User: What surface does this antibody Fv cover on its target, a Fido domain-containing protein from candidate phyla bacteria?

Target: MSSQTLFLTLEQILTIHTDQIERYGGSHGLRDLGLLESAVYRPGSTFAGEDLYSSIFDKAAALVHSLLLNHPFVDGNKRTAVASMILFLEMNDQNFISAEKEIIEFALWVENKKPSVGKIAQWIKKYSARLKF

Starting Fv: VH: QVQLVQSGAEVKKPGSSVKVSCKASGGTSKEEQISWVRQAPGQGLEYLGWILPPLVATKYNEKFKGRVTITADKSTSTAYMELSSLRSEDTAVYYCARSHWLRRSINLFDYWGQGTMVTVSS VL: DVVMTQSPLSLPVTLGQPASISCRSSQSLDHGGRNIFLYWFQQRPGQSPRRLIYKTSELDSGVPDRFSGSGSGTDFTLKISRVEAEDVGVYYCMQDLQSPPTFGQGTKLEIK

The predicted pose of the binder on its target:
Amino acid sequence: MSSQTLFLTLEQILTIHTDQIERYGGSHGLRDLGLLESAVYRPGSTFAGEDLYSSIFDKAAALVHSLLLNHPFVDGNKRTAVASMILFLEMNDQNFISAEKEIIEFALWVENKKPSVGKIAQWIKKYSARLKF
Amino acid sequence: QVQLVQSGAEVKKPGSSVKVSCKASGGTSKEEQISWVRQAPGQGLEYLGWILPPLVATKYNEKFKGRVTITADKSTSTAYMELSSLRSEDTAVYYCARSHWLRRSINLFDYWGQGTMVTVSS
Amino acid sequence: DVVMTQSPLSLPVTLGQPASISCRSSQSLDHGGRNIFLYWFQQRPGQSPRRLIYKTSELDSGVPDRFSGSGSGTDFTLKISRVEAEDVGVYYCMQDLQSPPTFGQGTKLEIK
């Protein structure tokens, strides 16, 4: 097994945000670039040469958690965070299979109850169908 | 109201390549995920891969092992599927189909192009 | 890959009579407490496929209510309560729980 994780770039997440505003409304605008950069780079964080977020689900959870809680955009943070999580999973050979109602409930749960990254990863794994690794 | 219009039929020699286009228009979500599916004469349907044009993100069926390339031109709302190293068994009608990647259970393959016949003969 | 097996492969039916098409998957399509990953498509002669049913049992817009879908786990069924001449064609089930999406081999419905 030699596959490397495909991380989303800053440009890709900005494009996702623009797309979500254009599709579903709201105000364009980046409130805080530093908070966005922090969220984008968190999934790939290492300590002593080892990943802080080891599985694809842990990495996805770190991304969506940071985008939701860092709130880097003027509007559309929830939609952007969820869309970014889904794309990250799909690019890394995980079929994300949650229904729209469940996705909305998930985003509200993270925002309102502020669960740990580990609990978010468990939820993501439950709603993902895995390709062989 | 959503329309997916594909390029015309092609006849190709073994070993060459073909590139089929799929232009999306109409509706509320014309820049959704575009998937490619083929159907050999008298056979069933086989999935090739998808592209999400705004993000240039793709995923391929491993069966084709790098022979398929899916691209998009955002300015024209057109997706392309290119199949290289053509063989006689690649003779098929090639379809593009739409889905919404955030609402997969509702929008998966809800609109299809008219199909493009690709004939590979020596 | 998840293998989808349809039966029968050929289904001659008398007009006005019911028809039933079976689809079996090589793995359970239940996931996360949900059974929404099975689809049915119709392909009339000379036409592109048309989605009939999504989420295992939900009829697509414009699909007559004589069509119904059911099933869970590995076993799924498409039913037509009264076959009409316009129903002639090939019917495919498809799963999208695991990548890649995979189709059954098709069931050719004919009027006898």
């Amino acid at each position: 097994m030699s596959s490397q994780t495909l991380f989303l770039t800053l440009e890709q997440i900005l494009t996702i945000h623009t797309d979500q505003i254009e599709r579903y409304g709201g105000s364009h605008g980046l409130r805080d670039l530093g908070l966005l950069e922090s969220a984008v780079y968190r999934p790939g964080s290492t300590f002593a040469g080892e990943d802080l977020y080891s599985s694809i689900f842990d990495k996805a959870a770190a991304l969506v958690h940071s985008l939701l809680l860092n709130h880097p955009f003027v509007d559309g943070n929830k939609r952007t965070a969820v869309a970014s999580m889904i794309l990250f999973l799909e690019m890394n050979d995980q079929n994300f299979i949650s229904a729209e109602k469940e996705i909305i409930e998930f985003a509200l749960w993270v925002e309102n109850k502020k669960p740990s990254v580990g609990k978010i990863a468990q939820w993501i794994k439950k709603y993902s169908a895995r390709l062989k690794f | 109201q959503v329309q997916l219009v594909q390029s015309g039929a092609e006849v190709k020699k073994p070993g060459s390549s073909v590139k089929v286009s799929c232009k999306a228009s109409g509706g509320t979500s014309k820049e959704e995920q575009i998937s490619w599916v083929r159907q050999a004469p008298g056979q069933g349907l086989e999935y090739l891969g998808w592209i999400l044009p705004p993000l240039v993100a793709t995923k391929y069926n491993e069966k084709f092992k790098g022979r398929v390339t899916i691209t998009a031109d955002k300015s024209t709302s057109t997706a392309y599927m290119e199949l290289s190293s053509l063989r006689s068994e690649d003779t098929a009608v090639y379809y593009c189909a739409r889905s919404h990647w955030l609402r997969r259970s509702i929008n998966l393959f809800d609109y299809w192009g008219q199909g493009t016949m690709v004939t590979v003969s020596s | 890959d998840v293998v989808m097996t349809q039966s029968p492969l050929s289904l001659p039916v008398t007009l006005g009579q019911p028809a039933s098409i079976s689809c079996r998957s090589s793995q359970s399509l239940d996931h996360g407490g949900r059974n929404i990953f099975l689809y049915w498509f119709q392909q009339r002669p000379g036409q592109s496929p048309r989605r009939l049913i999504y989420k295992t049992s939900e009829l697509d817009s414009g699909v007559p209510d004589r069509f119904s879908g059911s099933g869970s786990g590995t076993d799924f069924t498409l039913k037509i309560s009264r076959v009409e001449a316009e129903d002639v064609g090939v019917y495919y089930c498809m799963q999208d729980l695991q990548s890649p999406p995979t189709f059954g081999q098709g069931t050719k419905l004919e009027i006898k």

Model: It covers a helical face and the loops beside it. VH lies against the target's helices, around Gln12, Ile16, Arg23, Ala83 and Glu90. VL sits mostly over loops, around target Ile97 and the stretch from Lys126 to Leu131. Numbering runs sequentially along each chain, with no antibody scheme. All structures and outcomes here are computed predictions, unverified by measurement. Each variant is compared with the parent, meaning the best design so far.

User: In your view, is the variant with VH W50R and VL D96L a gain or a loss for binding?

Model: A predicted loss, so the parent stays. In the parent, VH Trp50 only grazes target Glu90, and VL Asp96 has no lasting contact. The variant cannot be placed reliably on the target, so there are no new contacts to show which swap does the harm.

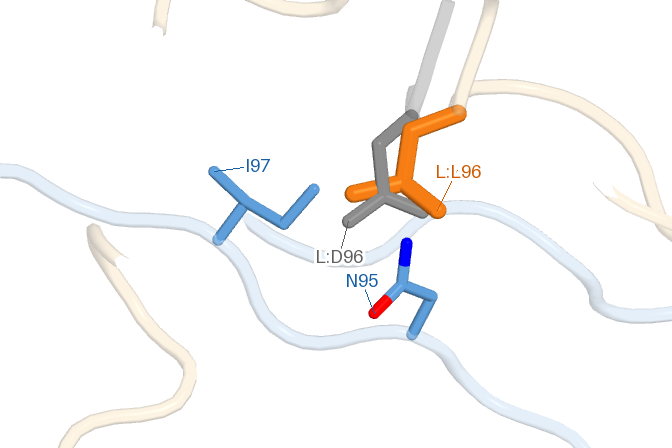
VL D96L is shown with target Asn95 and Ile97, with the old side chain gray, the new one orange and target residues blue. The close-ups each come from a single predicted structure, whose polar contacts are dashed; a bond that most other predictions lack is treated as absent in the text.

User: Any binding penalty from VH V56G with VL H31F?

Model: None; the prediction is a bonus, and both swaps join the parent. In CDR-L1, His31 rests against target Ile97 and hydrogen-bonds to the backbone of Lys126 and Ser128. Phe31 gives up those bonds but lies against Ile97, Tyr127, Ser128 and Ala129, a patch that plausibly suits a nonpolar ring. VH position 56 makes no stable contact either way, though glycine could alter its loop, so the credit stays with the pair.

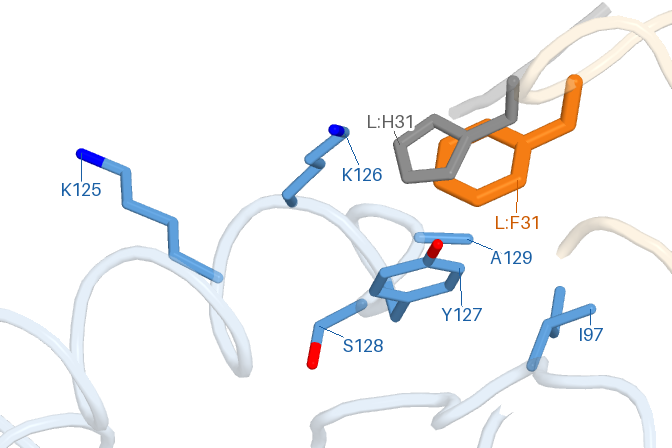
VL H31F is shown with target Ile97 and Lys125 through Ala129.

User: Is binding gained or reduced with VH P54Y and VL R34H?

Model: Neither; modelled binding is about unchanged, and the parent stands. VH position 54 just brushes target Thr15 as either residue. VL Arg34 has a salt bridge to target Glu102, which His34 hardly reaches. Elsewhere, target Arg23 switches its salt bridge from VH Glu32 to VH Glu31, and VH Lys30 meets target Asp19, so gains may offset losses.

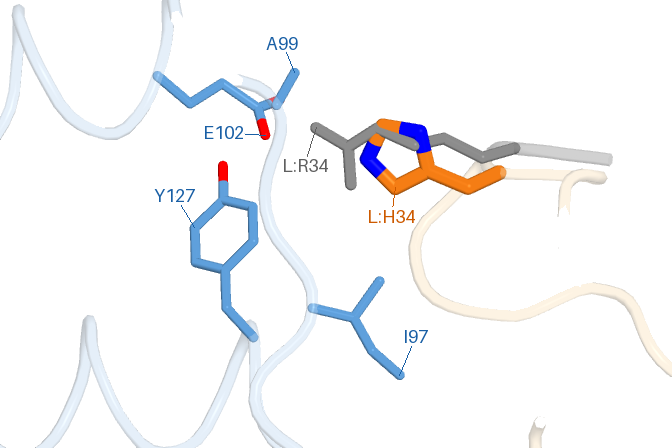
VL R34H is shown with target Ile97, Ala99, Glu102 and Tyr127.

User: Should VL L97H go into the affinity-maturation round?

Model: No; it is predicted to undermine binding severely. This CDR-L3 position keeps its backbone hydrogen bond to target Asn95, while VL Arg34 loses its salt bridge to target Glu102 and VH Trp101 gains contact with target Leu87. A polar ring may fit less well than leucine, but the contacts do not fully explain so large a drop.

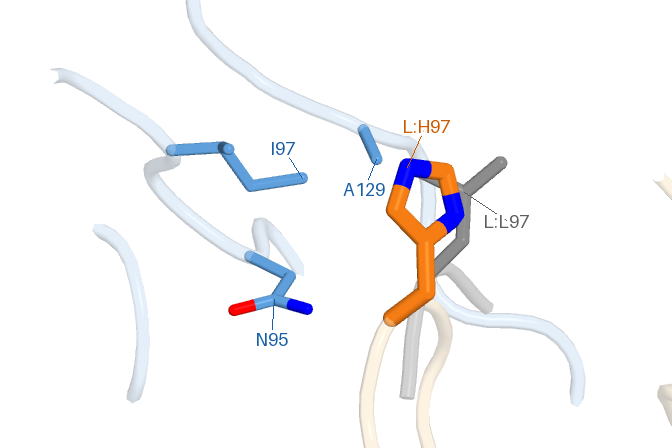
VL L97H is shown with target Asn95, Ile97 and Ala129.

User: Should the pair VH L52F and VH L102I be avoided?

Model: Yes, computed binding drops. Leu52 in CDR-H2 sits against target Leu87, whereas Phe52 finds no steady partner, and VH Trp101 meets Leu87 instead. Position 102 in CDR-H3 touches target Ala83 as either leucine or isoleucine. The ring at 52 may be too bulky, although isoleucine's different branching could also matter.

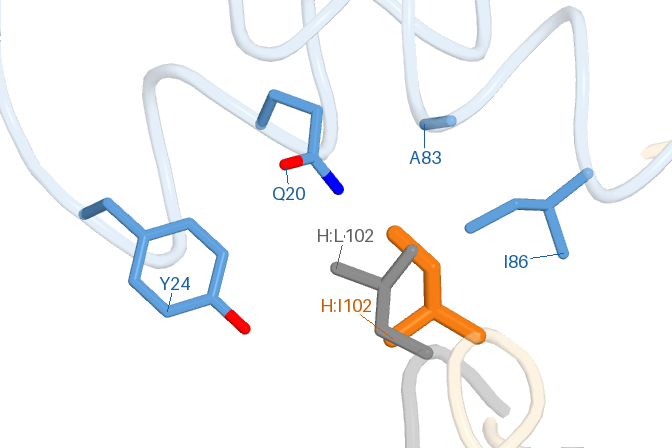
VH L102I is shown with target Gln20, Tyr24, Ala83 and Ile86.

User: Up, down or flat: how does the VL P100E variant affect binding?

Model: Flat, by the prediction, so the parent keeps proline. Neither residue at this CDR-L3 position holds a contact with the target. VH Lys30 gains a salt bridge to target Glu22 and VH Lys59 meets target Asp93, with no evident benefit.

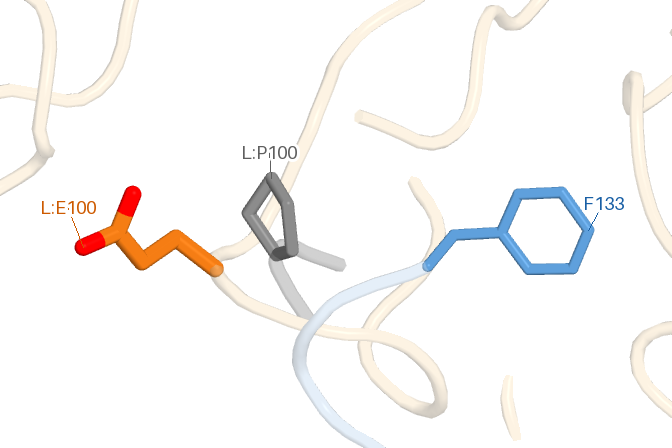
VL P100E is shown with target Phe133.

User: Do you see VL G32L as a gain or a loss for binding?

Model: A predicted gain, and this variant becomes the parent. Gly32 in CDR-L1 has no side chain to offer, while Leu32 reaches target Tyr127. Covering more of that aromatic ring, right beside VL Phe31, is the likely benefit.

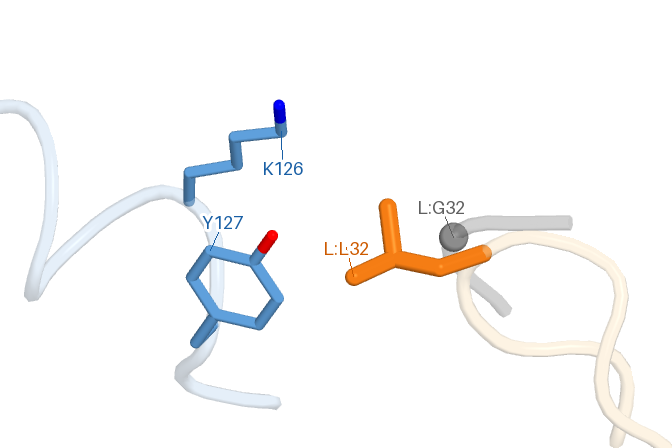
VL G32L is shown with target Lys126 and Tyr127.

User: Any binding penalty from VL F31Y?

Model: Yes, a modelled penalty, so Phe31 stays. Tyr31 keeps contact with target Ile97, Ser128 and Ala129 and hydrogen-bonds to the backbone of Lys126 and Ser128, but it loses Tyr127. The salt bridge from VH Lys59 to target Asp93 also goes. A hydroxyl must shed water to enter an interface, and its new bonds may not repay that cost and the lost packing.

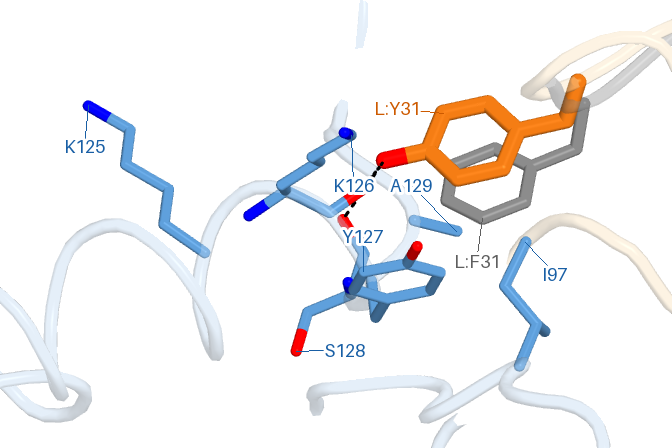
VL F31Y is shown with target Ile97 and Lys125 through Ala129.

User: Is binding gained or reduced with VL Q98Y and VL S99R?

Model: Gained, in the prediction, and both swaps carry forward. In CDR-L3, Gln98 and Ser99 only skim the target. Tyr98 lies along target Ala129, Arg130 and Leu131, while Arg99 forms a salt bridge with target Glu90 and both touches and hydrogen-bonds to Asn95. The broad ring and the long, positive side chain seem to close gaps, though their separate contributions are unknown.

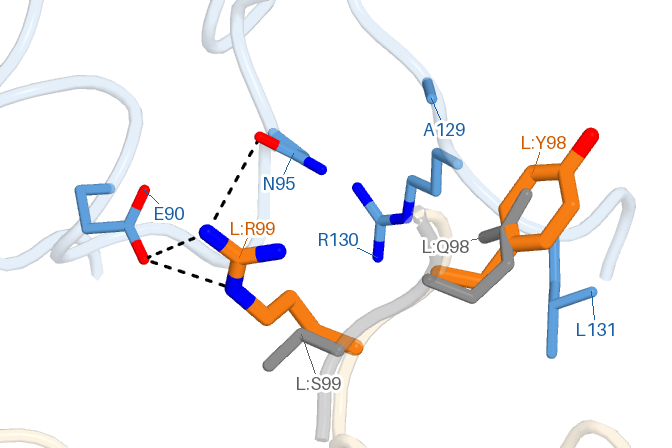
VL Q98Y and S99R are shown with target Glu90, Asn95, Ala129, Arg130 and Leu131.

User: Should VH R104F with VL L97F go into the affinity-maturation round?

Model: No; binding is expected to fall sharply. VH Arg104 in CDR-H3 has only a glancing contact with target Glu90, whereas Phe104 meets target Glu100 and Ile103. VL Phe97 keeps leucine's contacts with target Asn95 and Ala129 and adds Ile97. However, the Fv shifts, parting VL Asp96 from target Asn95 and VL Tyr98 from target Ala129. One or both rings may gain local contact at the expense of the overall fit.

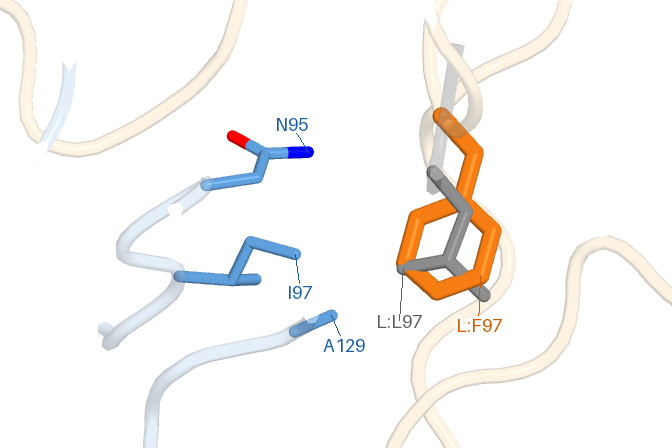
VL L97F is shown with target Asn95, Ile97 and Ala129.

User: Should the pair VH K30A and VH H100N be avoided?

Model: No, it boosts predicted binding, and the parent takes both. Lys30 in CDR-H1 hovers at the edge of target Asp19, Glu22 and Arg23. Ala30 settles against Asp19 and hydrogen-bonds to it through its own backbone, while VH Glu31 gains packing and a hydrogen bond with target Tyr24. A small side chain may let the loop approach the helix. VH position 100 has no steady contact before or after, but could act indirectly.

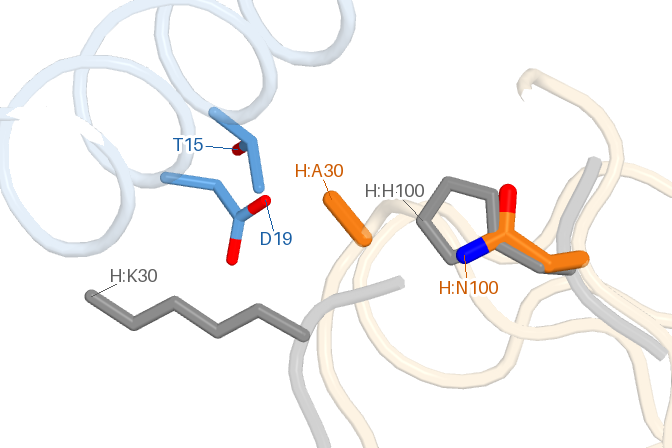
VH K30A and H100N are shown with target Thr15 and Asp19, with the old binder laid onto the new pose.

User: Up, down or flat: what do VH L52I and VH W101L do to binding?

Model: Up, as modelled, making this the parent. In CDR-H3, Trp101 covers target Ala83, Ile86 and Leu87, while Leu101 covers Ile86, Leu87 and Glu90. Ile52 touches target Leu87 more lightly than Leu52 does, and VH Arg103 ends up near the like-charged target Arg23. The smaller Leu101 may seat better on the helix, but the contacts give no clear reason for the gain.

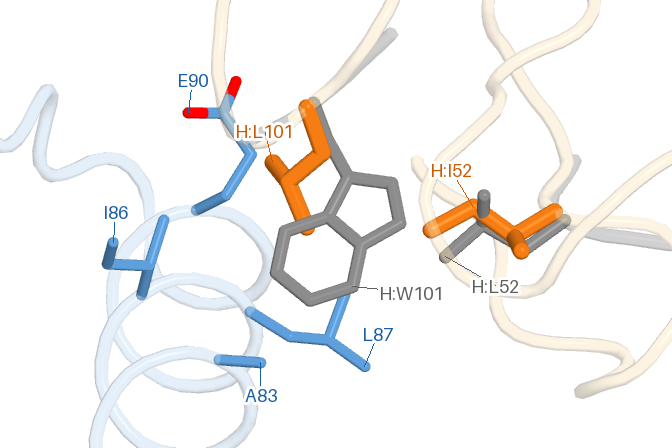
VH W101L and L52I are shown with target Ala83, Ile86, Leu87 and Glu90.

User: Is the variant with VH E31A and VH L55G a gain or a loss, in your view?

Model: A loss of predicted binding, so neither swap is kept. VH Glu31, despite lying near the like-charged target Asp19, forms a salt bridge with Arg23 and hydrogen bonds with Gln20 and Tyr24. Ala31 merely brushes target Leu87. Leu55 in CDR-H2 lies across target Gln12, Thr15 and Ile16, whereas Gly55 scarcely reaches Gln12. Polar bonding and nonpolar packing disappear together, and either could account for the drop.

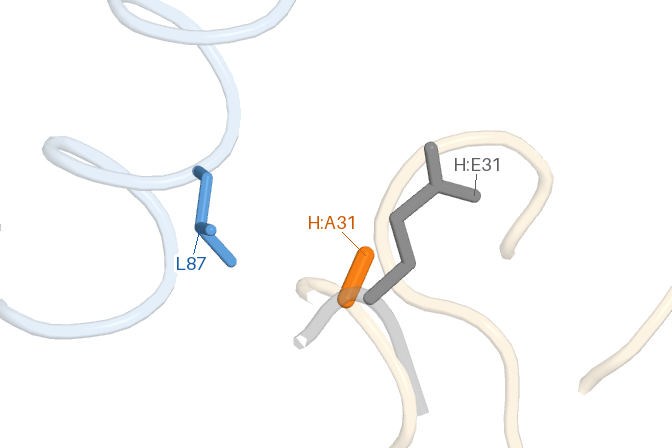
VH E31A is shown with target Leu87, with the old binder laid onto the new pose.

User: Any binding penalty from VH I52Y with VH K59Y?

Model: Yes, a computed penalty, and the parent stands. Tyr52 makes firmer contact with target Leu87 than Ile52 does. But Lys59, also in CDR-H2, hydrogen-bonds to the backbone of target Met91 and forms a salt bridge with Asp93, which neutral Tyr59 only grazes. VH Ala30 also loses target Ile16 and Asp19. The missing charge pair is a plausible cause, though neither swap is tested alone.

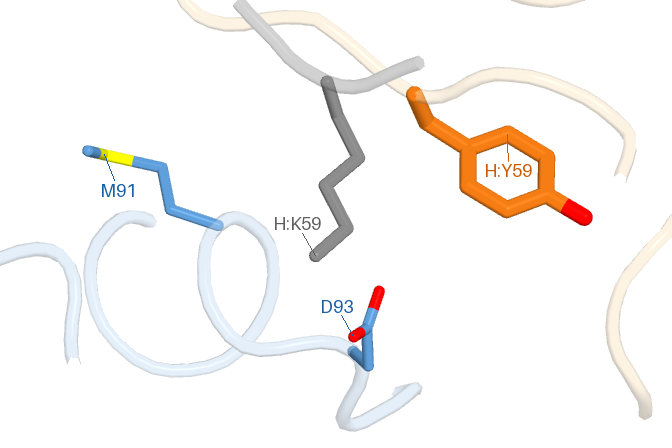
VH K59Y is shown with target Met91 and Asp93.

User: Is binding gained or reduced with VL L97Y?

Model: Reduced, in the prediction, so leucine stays. Tyr97 keeps the backbone bond to target Asn95 and the contact with Ala129, so the local contacts do not explain it. Farther away, VH gains some contacts and loses others, including Trp50 with target Glu90 and Lys59 with target Met91. Histidine, phenylalanine and tyrosine here all appear in poorer variants, suggesting that a ring disturbs how the Fv sits.

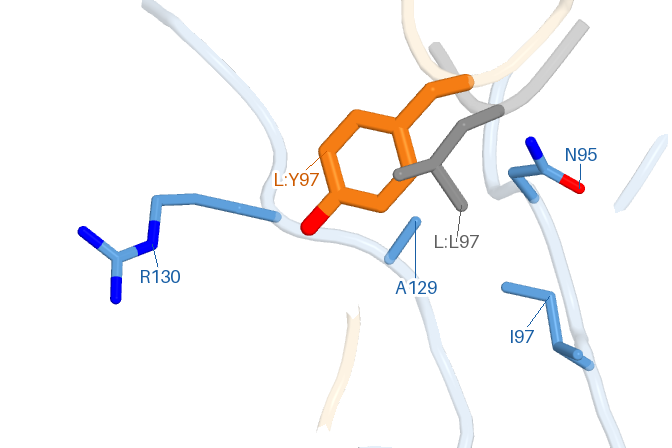
VL L97Y is shown with target Asn95, Ile97, Ala129 and Arg130.

User: Which design is best overall?

Model: The current parent, with VH K30A, L52I, V56G, H100N and W101L, and VL H31F, G32L, Q98Y and S99R. It is predicted to bind far better than the start, and its interface is modelled with confidence.

Final Fv: VH: QVQLVQSGAEVKKPGSSVKVSCKASGGTSAEEQISWVRQAPGQGLEYLGWIIPPLGATKYNEKFKGRVTITADKSTSTAYMELSSLRSEDTAVYYCARSNLLRRSINLFDYWGQGTMVTVSS VL: DVVMTQSPLSLPVTLGQPASISCRSSQSLDFLGRNIFLYWFQQRPGQSPRRLIYKTSELDSGVPDRFSGSGSGTDFTLKISRVEAEDVGVYYCMQDLYRPPTFGQGTKLEIK

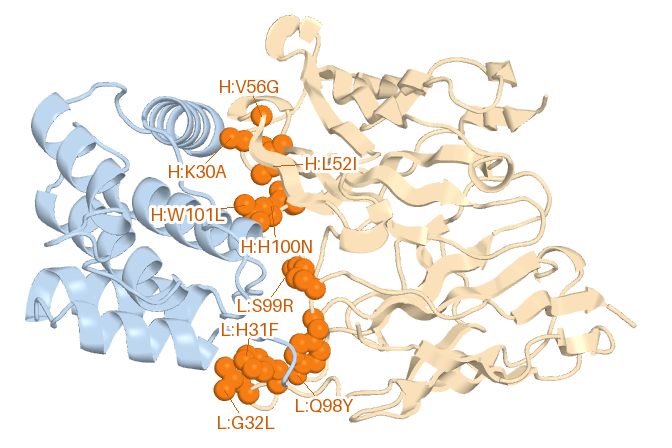
The whole final complex is shown with the target pale blue, the binder pale orange and side chains that differ from the start as orange spheres.

User: What does this target want from a binder?

Model: Around target Ile97 and Tyr127 through Leu131, the predictions favor nonpolar and aromatic packing from VL Phe31, Leu32, Leu97 and Tyr98. Target Glu90 and Asp93 suit long, positive partners, VL Arg99 and VH Lys59. On the helices, they favor aliphatic side chains: VH Leu55 against target Thr15 and Ile16, and VH Leu101 and Leu102 over target Ala83, Ile86 and Leu87, with aromatic VH Trp50 alongside. They also favor a small VH residue 30 beside an acidic Glu31 that reaches target Arg23 and Tyr24. Several of these preferences rest on paired swaps.

The predictions argue against rings at VL 97 and a hydroxyl on VL Phe31. Less certainly, they disfavor rings at VH 52, losing the charge at VH 59, and trimming VH 31 and 55 together. An added contact appears worthwhile only when the overall fit survives it.